The target was a CENP-V/GFA domain-containing protein from Pseudomonadota, or one domain of it. Its binding site spread across strands, neighbouring loops and a short helical stretch, mixing nonpolar patches with several arginines. All structures and binding outcomes described here were computed, and none was measured.

Target sequence: MAITGGCLCGAVRFAIEAEAPIGVRQCWCRVCQRLGAGSGTVNAIFASEAVTVSGPLTDYVSTADSGSVMHRRFCARCGTPVFSEAEPRPHQIVVRAGTLDDPELAPPGAVIWTKSAPSWACFDPSLPLIEGQAPPAAS

Starting minibinder, 93 residues: GGGPSKEQKEMAKEMYEIALELAKEYDPEGAKELEELLKKSKSMSFEEYMKEFAKIAYKVIFSKASNSKKARELYRKYGYTLDYYEFPTFDFD

Folding the sequences together gives this model.
Amino acid sequence: MAITGGCLCGAVRFAIEAEAPIGVRQCWCRVCQRLGAGSGTVNAIFASEAVTVSGPLTDYVSTADSGSVMHRRFCARCGTPVFSEAEPRPHQIVVRAGTLDDPELAPPGAVIWTKSAPSWACFDPSLPLIEGQAPPAAS
Amino acid sequence: GGGPSKEQKEMAKEMYEIALELAKEYDPEGAKELEELLKKSKSMSFEEYMKEFAKIAYKVIFSKASNSKKARELYRKYGYTLDYYEFPTFDFD
């Protein structure tokens, strides 16, 4: 069984050896707002080794405030954001849910970084809404 | 007093039990690492223990047991806790 997807122009295609994402979040941080043309990104989390990909990817490399090197990968032809990976987490890959052939496979389980969302943003109120990255409950 | 609450102790115990069961099935080296961590836990703060636990658990979940329903359930239930202990708050997507 495989979850499949690709970019807008079809030059990048991927297959994922998985029945479902390990987790799914909609992120409203300012980076994800820029990547998602304003509405953030829905990020489906998979094991890196489960993903095979073909086609021309461009890799945008940056260093987060923590010092972690982040890779954000896009179709080199059409610009569709496809993947994100962090070097400290080599076994985890984020796939942008909008690139899935069947988007019903990636329903968000939470909305994160709501603190950064613009006042016009609209959230599913039945989901956990988390101001930043979700800390564990204390006490 | 900075020690863990009763709820945090119960959570950590459940997380450990599930992660160990997964590791025994899919990642015997990870299982050994978890057992060694538990032995050393008496000399660790709760925060130190959880940080080391999260490193091992992520490896088990994402590199060895990634197609397991149990791994998906562990991450669904406790993924936010694992994220908190393993990653700085600004490393996200």

Round 1 made the binder replacements E7->Q and Y84->L. E7, in helix 1, had no lasting contact, while Y84, in helix 4, lay against target P135 and P136. The pair was predicted to be inconsequential, and the starting design remained the running best. Q7 stayed unengaged and L84 met target Q133, perhaps trading one modest contact for another.

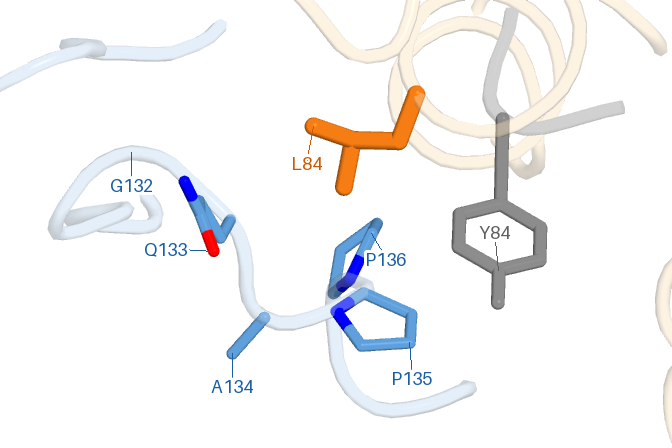
Y84->L beside target Q133, P135 and P136, with the old side chain gray, the new one orange and target residues blue. Dashes in these pictures mark polar contacts in a single prediction; the discussion ignores those that don't recur across predictions.

Round 2 combined Y75->L and F87->V. Y75, in helix 4, covered target I22, G23 and I45 and hydrogen-bonded to target R25; F87, in the C-terminal loop, rested on target R89. The variant was expected to fall short of the running best. It could not be placed reliably on the target, possibly because both aromatic surfaces and the tyrosine hydroxyl were gone.

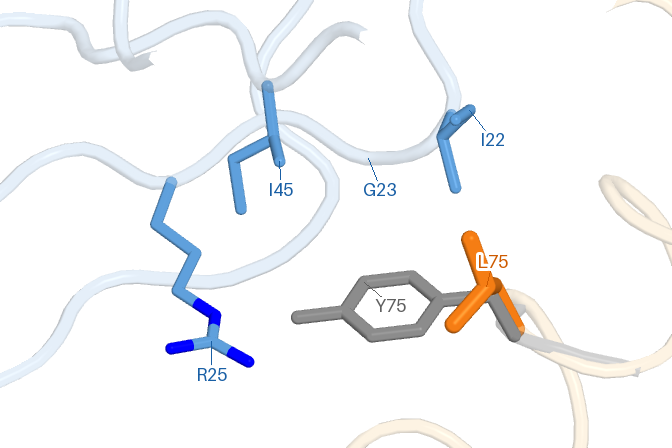
Y75->L superimposed on the earlier pose, with target I22, G23, R25 and I45.

Round 3 altered loop positions with S63->L, S66->P, F90->Y and F92->D. S63 contacted target H91 and F90 target W113, while binder S66 and F92 only grazed the surface. Modelled binding was unchanged, and the replacements were dropped. L63 kept target H91, P66 met target A47, and Y90 hydrogen-bonded to target R25 and touched target I112. Losing the bond from binder N67 to the target E17 backbone may have offset these gains.

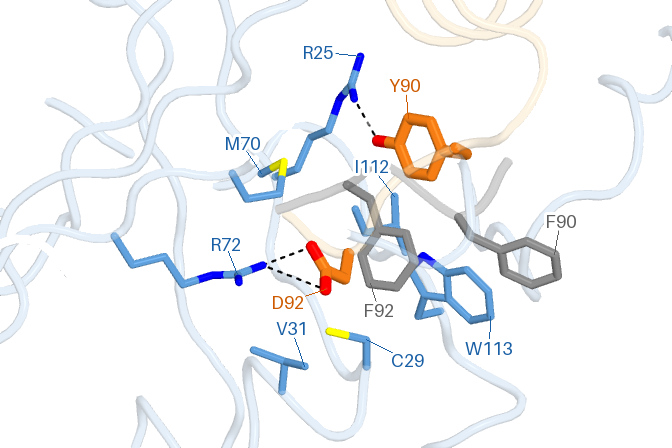
F92->D and F90->Y near target R25, M70, I112 and W113.

Round 4 tested E7->L alone, at a helix 1 position without a steady partner. With it, the binder was predicted to bind as before. Leucine found no partner either, which probably explained why removing the charge mattered little, and E7 was retained.

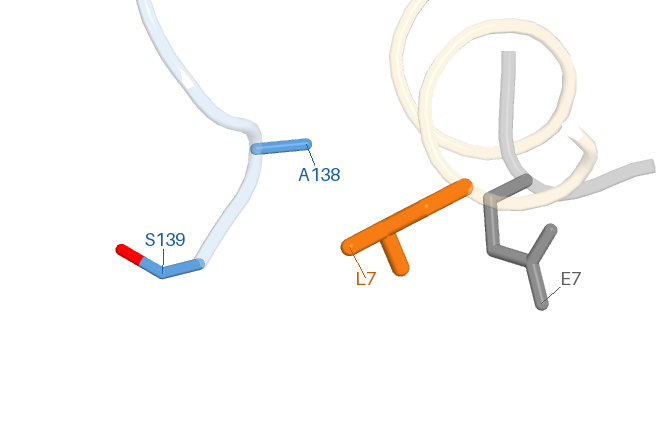
E7->L with target A138 and S139.

Round 5 introduced E7->S, F62->I, N67->Y and R72->Y. E7 lay outside the interface, whereas F62, in helix 3, sat among target I22, I45, F46, H91 and Q92. N67 bonded to the target E17 backbone, and binder R72, in helix 4, formed a salt bridge with target E19 while touching target A20 and I22. The computed verdict was detrimental. No dependable binding geometry emerged; the lost ring or the lost charge pair could have contributed.

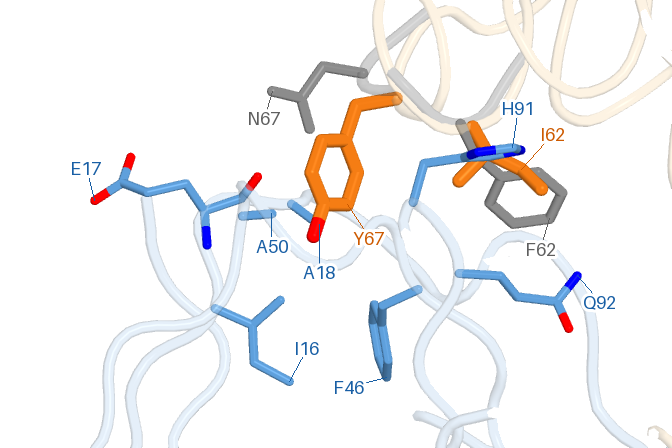
F62->I and N67->Y superimposed on the earlier pose, with target E17, F46, H91 and Q92.

Round 6 paired F62->L with Y75->F, changing two residues that shared target I22 and I45. This variant was expected to bind less well than the running best. Its placement was uncertain. Both replacements preserved hydrophobicity, suggesting that ring shape at position 62, the hydroxyl bond to target R25, or both also mattered.

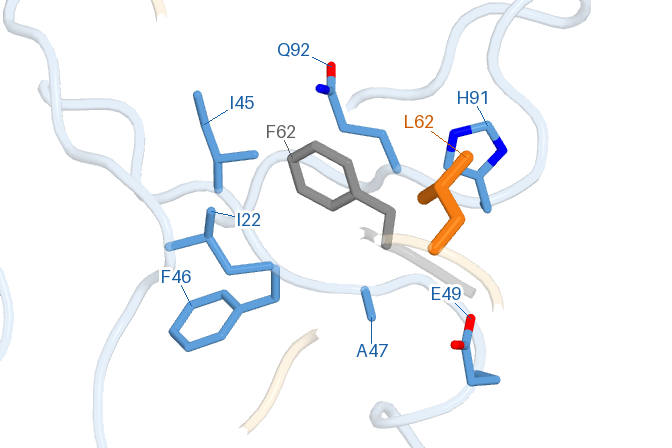
F62->L superimposed on the earlier pose, with target I22, I45, F46 and H91.

Round 7 comprised K59->H, Y75->I, Y84->W and D93->E. K59, in helix 3, had no regular contact; Y75 engaged the patch beside target R25, and Y84 target P135 and P136. The terminal D93 formed salt bridges with target R72 and R96, hydrogen-bonded to target S84 and touched target C32. The sequence was predicted to bind more loosely. Without a trustworthy complex the cause stayed open, although a missing ring at 75 or an overlong acid at 93 was plausible.

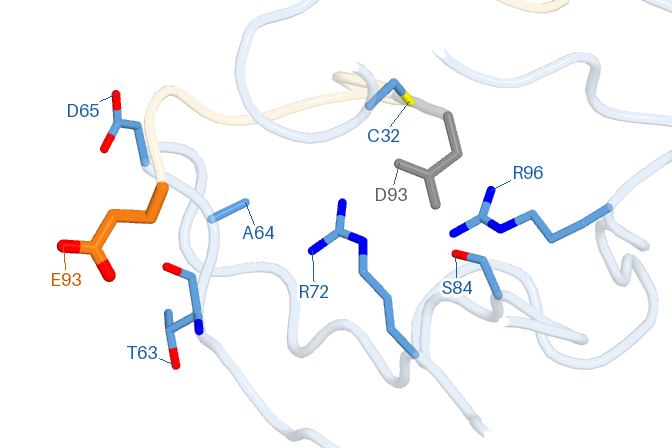
D93->E superimposed on the earlier pose, with target C32, R72, S84 and R96.

Round 8 brought S5->E, F62->L, T89->L and D91->W. S5, near the N terminus, was unengaged, F62 occupied the patch around target I45, T89 brushed target Q133, and D91 hydrogen-bonded to target S66 and S68. The set was computed to be detrimental. New contacts could not be assigned with confidence; a smaller residue at 62 or a bulky indole at the polar position 91 might have spoiled the fit.

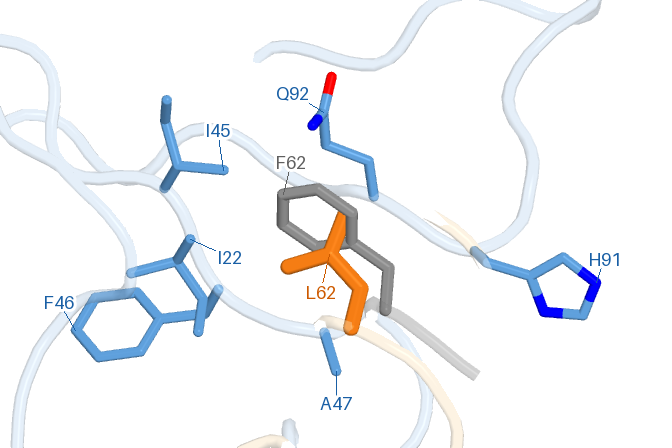
F62->L among target I22, I45, F46, H91 and Q92.

Round 9 changed helix 3 through A54->S and Y58->E. A54 had no stable contact, and Y58 scarcely reached target Q92. The variant was expected to surpass the starting design and became the running best. S54 remained unengaged, while E58 hydrogen-bonded to target Q92. That bond was a plausible source of the gain, though the replacements were not separated. Binder N67 and D91 lost their bonds to target E17 and S68, respectively.

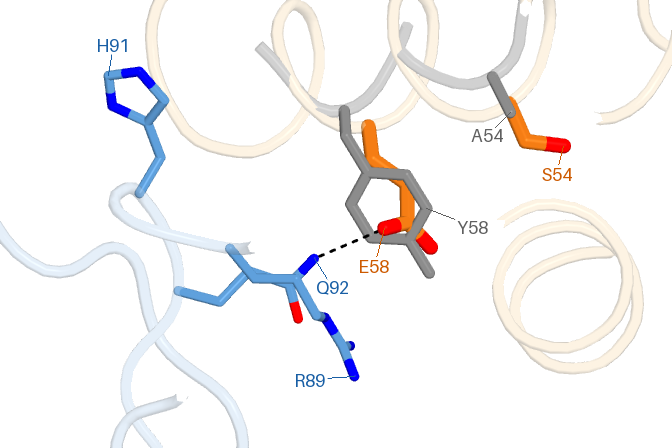
Y58->E and A54->S with target R89, H91 and Q92.

Round 10 applied E58->Q to the residue now bonded to target Q92. The sequence bound with unchanged tightness in the prediction, so E58 stayed. Glutamine made the same hydrogen bond, implying that this contact did not need a negative charge.

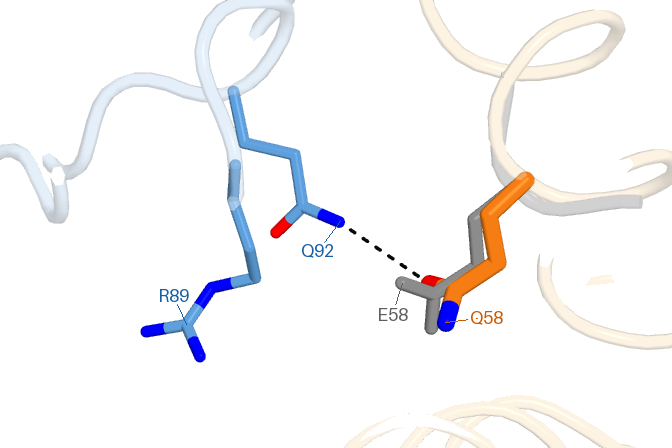
E58->Q beside target R89 and Q92.

Round 11 made S63->T just after helix 3, where serine now only skimmed target E49 and H91. With threonine, the binder was predicted to bind more tightly, and the replacement was carried forward. T63 settled against target H91, binder I61 reached target I22, and binder D91 regained its bond to target S68. The added methyl group probably improved local packing and may have steadied the helix end.

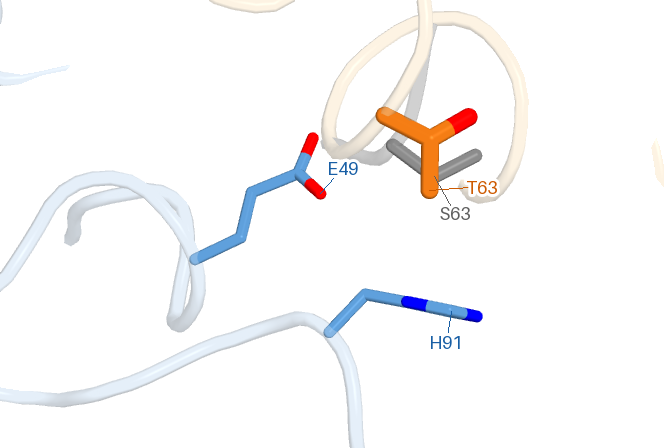
S63->T beside target E49 and H91.

Round 12 examined F62->M alone, replacing the ring that contacted target I22, I45, F46, H91 and Q92. The predicted effect was detrimental. Methionine kept these partners except target F46, suggesting that a flexible chain filled the patch less completely than a flat, rigid ring.

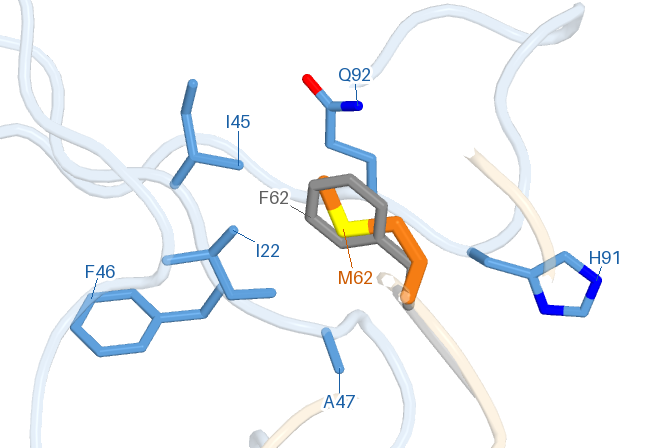
F62->M among target I22, I45, F46, H91 and Q92.

Round 13 joined E58->S with T89->D. E58 hydrogen-bonded to target Q92, and T89, in the C-terminal loop, leaned on target S66. The variant was expected to outperform the running best and succeeded it. The contacts did not explain why: S58 hardly met target Q92, D89 only grazed target A64, S66 and Q133, and binder D91 lost its bonds to target S66 and S68. An extra acid in the tail may have suited the arginine-rich site.

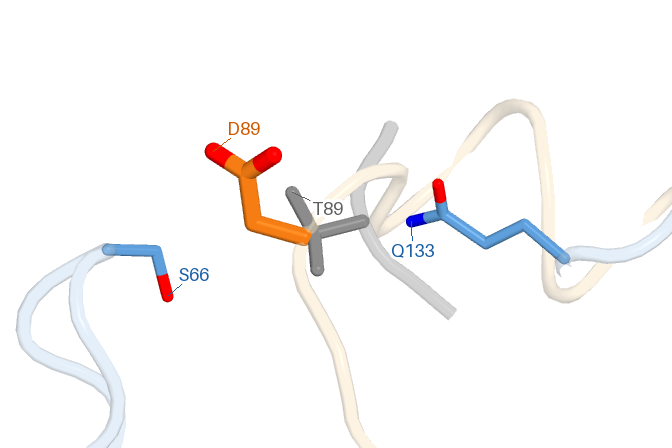
T89->D near target S66 and Q133.

Round 14 introduced E7->D, I61->E, F90->Y and D91->A. I61, in helix 3, touched target I22 and F90 touched target S68; E7 and D91 had no persistent partners. This sequence was modelled to bind far more loosely. D7 reached target A138 and Y90 made a backbone hydrogen bond to target Q133, but E61 let go of target I22. Binder F62, T63 and R72 also lost their links to target F46, H91 and E19, respectively. A charge beside the nonpolar patch may have unsettled this region, outweighing new packing by binder Y80 and F92.

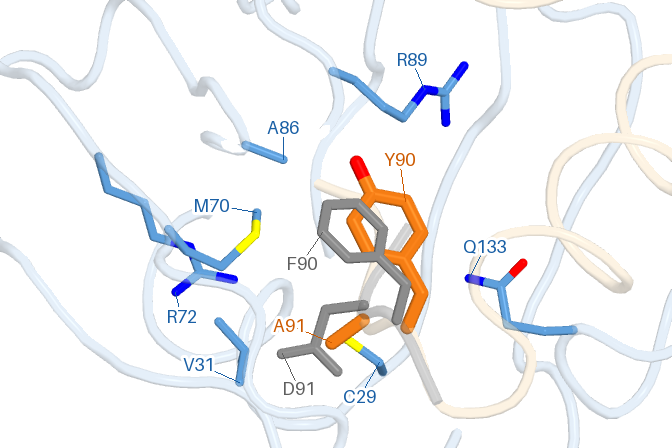
F90->Y and D91->A near target C29, M70, R89 and Q133.

Round 15 tested F92->I in the tail, where the ring lightly contacted target N43 and Q133. The resulting binder was predicted to hold the target less tightly. I92 made only glancing contacts with target R25, C27, R89 and W113. Binder R72 and T81 gained some packing, but the salt bridge to target E19 disappeared, so the cost may have been indirect.

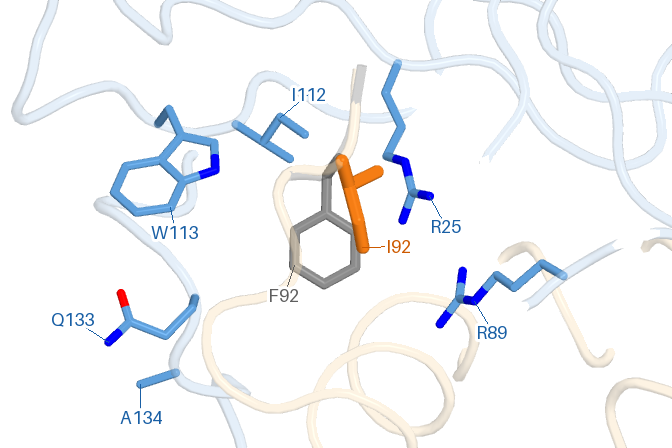
F92->I near target R25, R89, W113 and Q133.

Round 16 combined F62->L and F87->V. F62 filled the patch that included target F46, and F87 lay across target P88 and R89. The computed verdict was strongly detrimental. L62 lost target I45 and F46, and V87 kept only target R89. The smaller side chains apparently left gaps that new contacts from binder Y84, E86 and D89 could not make up for.

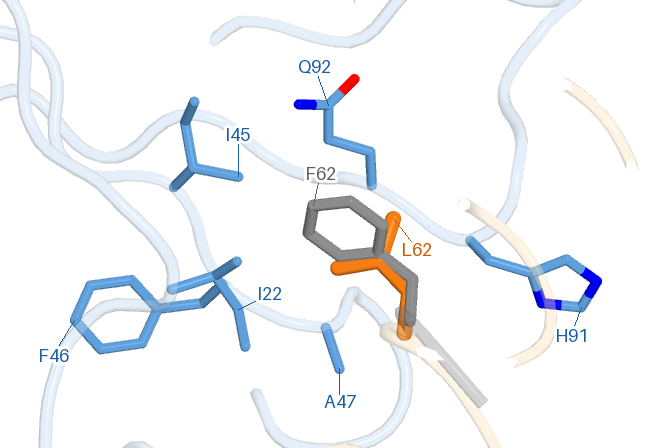
F62->L with target I22, I45, F46, H91 and Q92.

Round 17 made S5->N, S58->E, Y80->Q and E86->A. S5 and E86 were unengaged, and S58 brushed target Q92. Y80, in helix 4, contacted target R25, I112, I130 and Q133 to P135, and bonded to the target G132 backbone. The variant was expected to surpass the running best and was adopted. E58 restored the bond to target Q92, while Q80 hydrogen-bonded to target R25 and the target Q133 backbone and still touched target I130 and P135. N5 and A86 made no steady contacts, so the new polar bonds were the likelier cause, though no replacement was isolated.

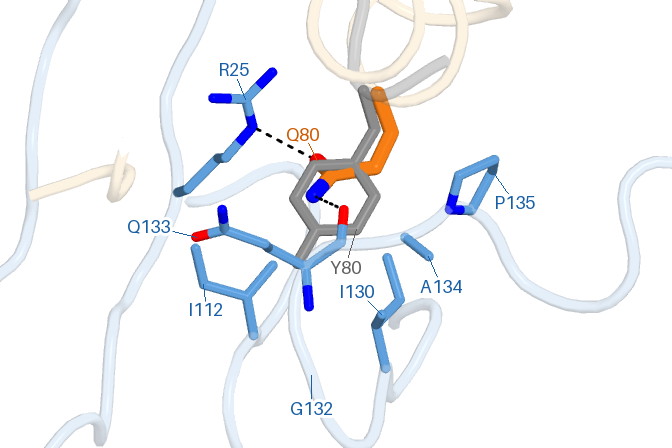
Y80->Q among target R25, I130, Q133 and P135.

That variant was the best overall and was predicted to bind far better than the start. It carried S5->N, A54->S, Y58->E, S63->T, Y80->Q, E86->A and T89->D.

Final sequence: GGGPNKEQKEMAKEMYEIALELAKEYDPEGAKELEELLKKSKSMSFEEYMKEFSKIAEKVIFTKASNSKKARELYRKYGQTLDYYAFPDFDFD

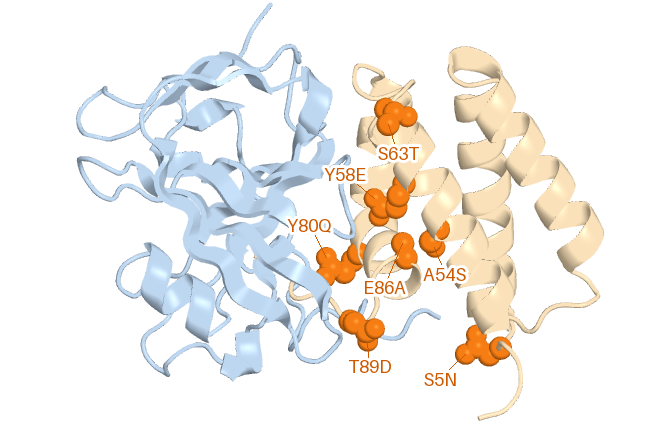
The final complex, with the target pale blue, the binder pale orange and side chains that differ from the start as orange spheres.

Overall, the predictions favored a binder that covered the patch around target I22, I45, F46 and H91 with phenylalanine at 62, flanked by a nonpolar I61 and a threonine at 63, with tyrosine at 75 alongside. The preferences at 62 and 63 rested on single replacements, those at 61 and 75 only on combinations. Around this core, the favored design offered polar partners: binder Y75, Q80 and D83 for target R25, binder R72 for target E19, and binder D93 for target R72 and R96. Glutamate or glutamine at 58 could bond to target Q92, although that bond appeared dispensable. The preferred tail was acidic and kept its aromatic residues at 87 and 92, whereas positions 7 and 84 tolerated leucine. The predictions disfavored variants that put non-aromatic side chains at 62, 75, 87 or 92, or a charge at 61.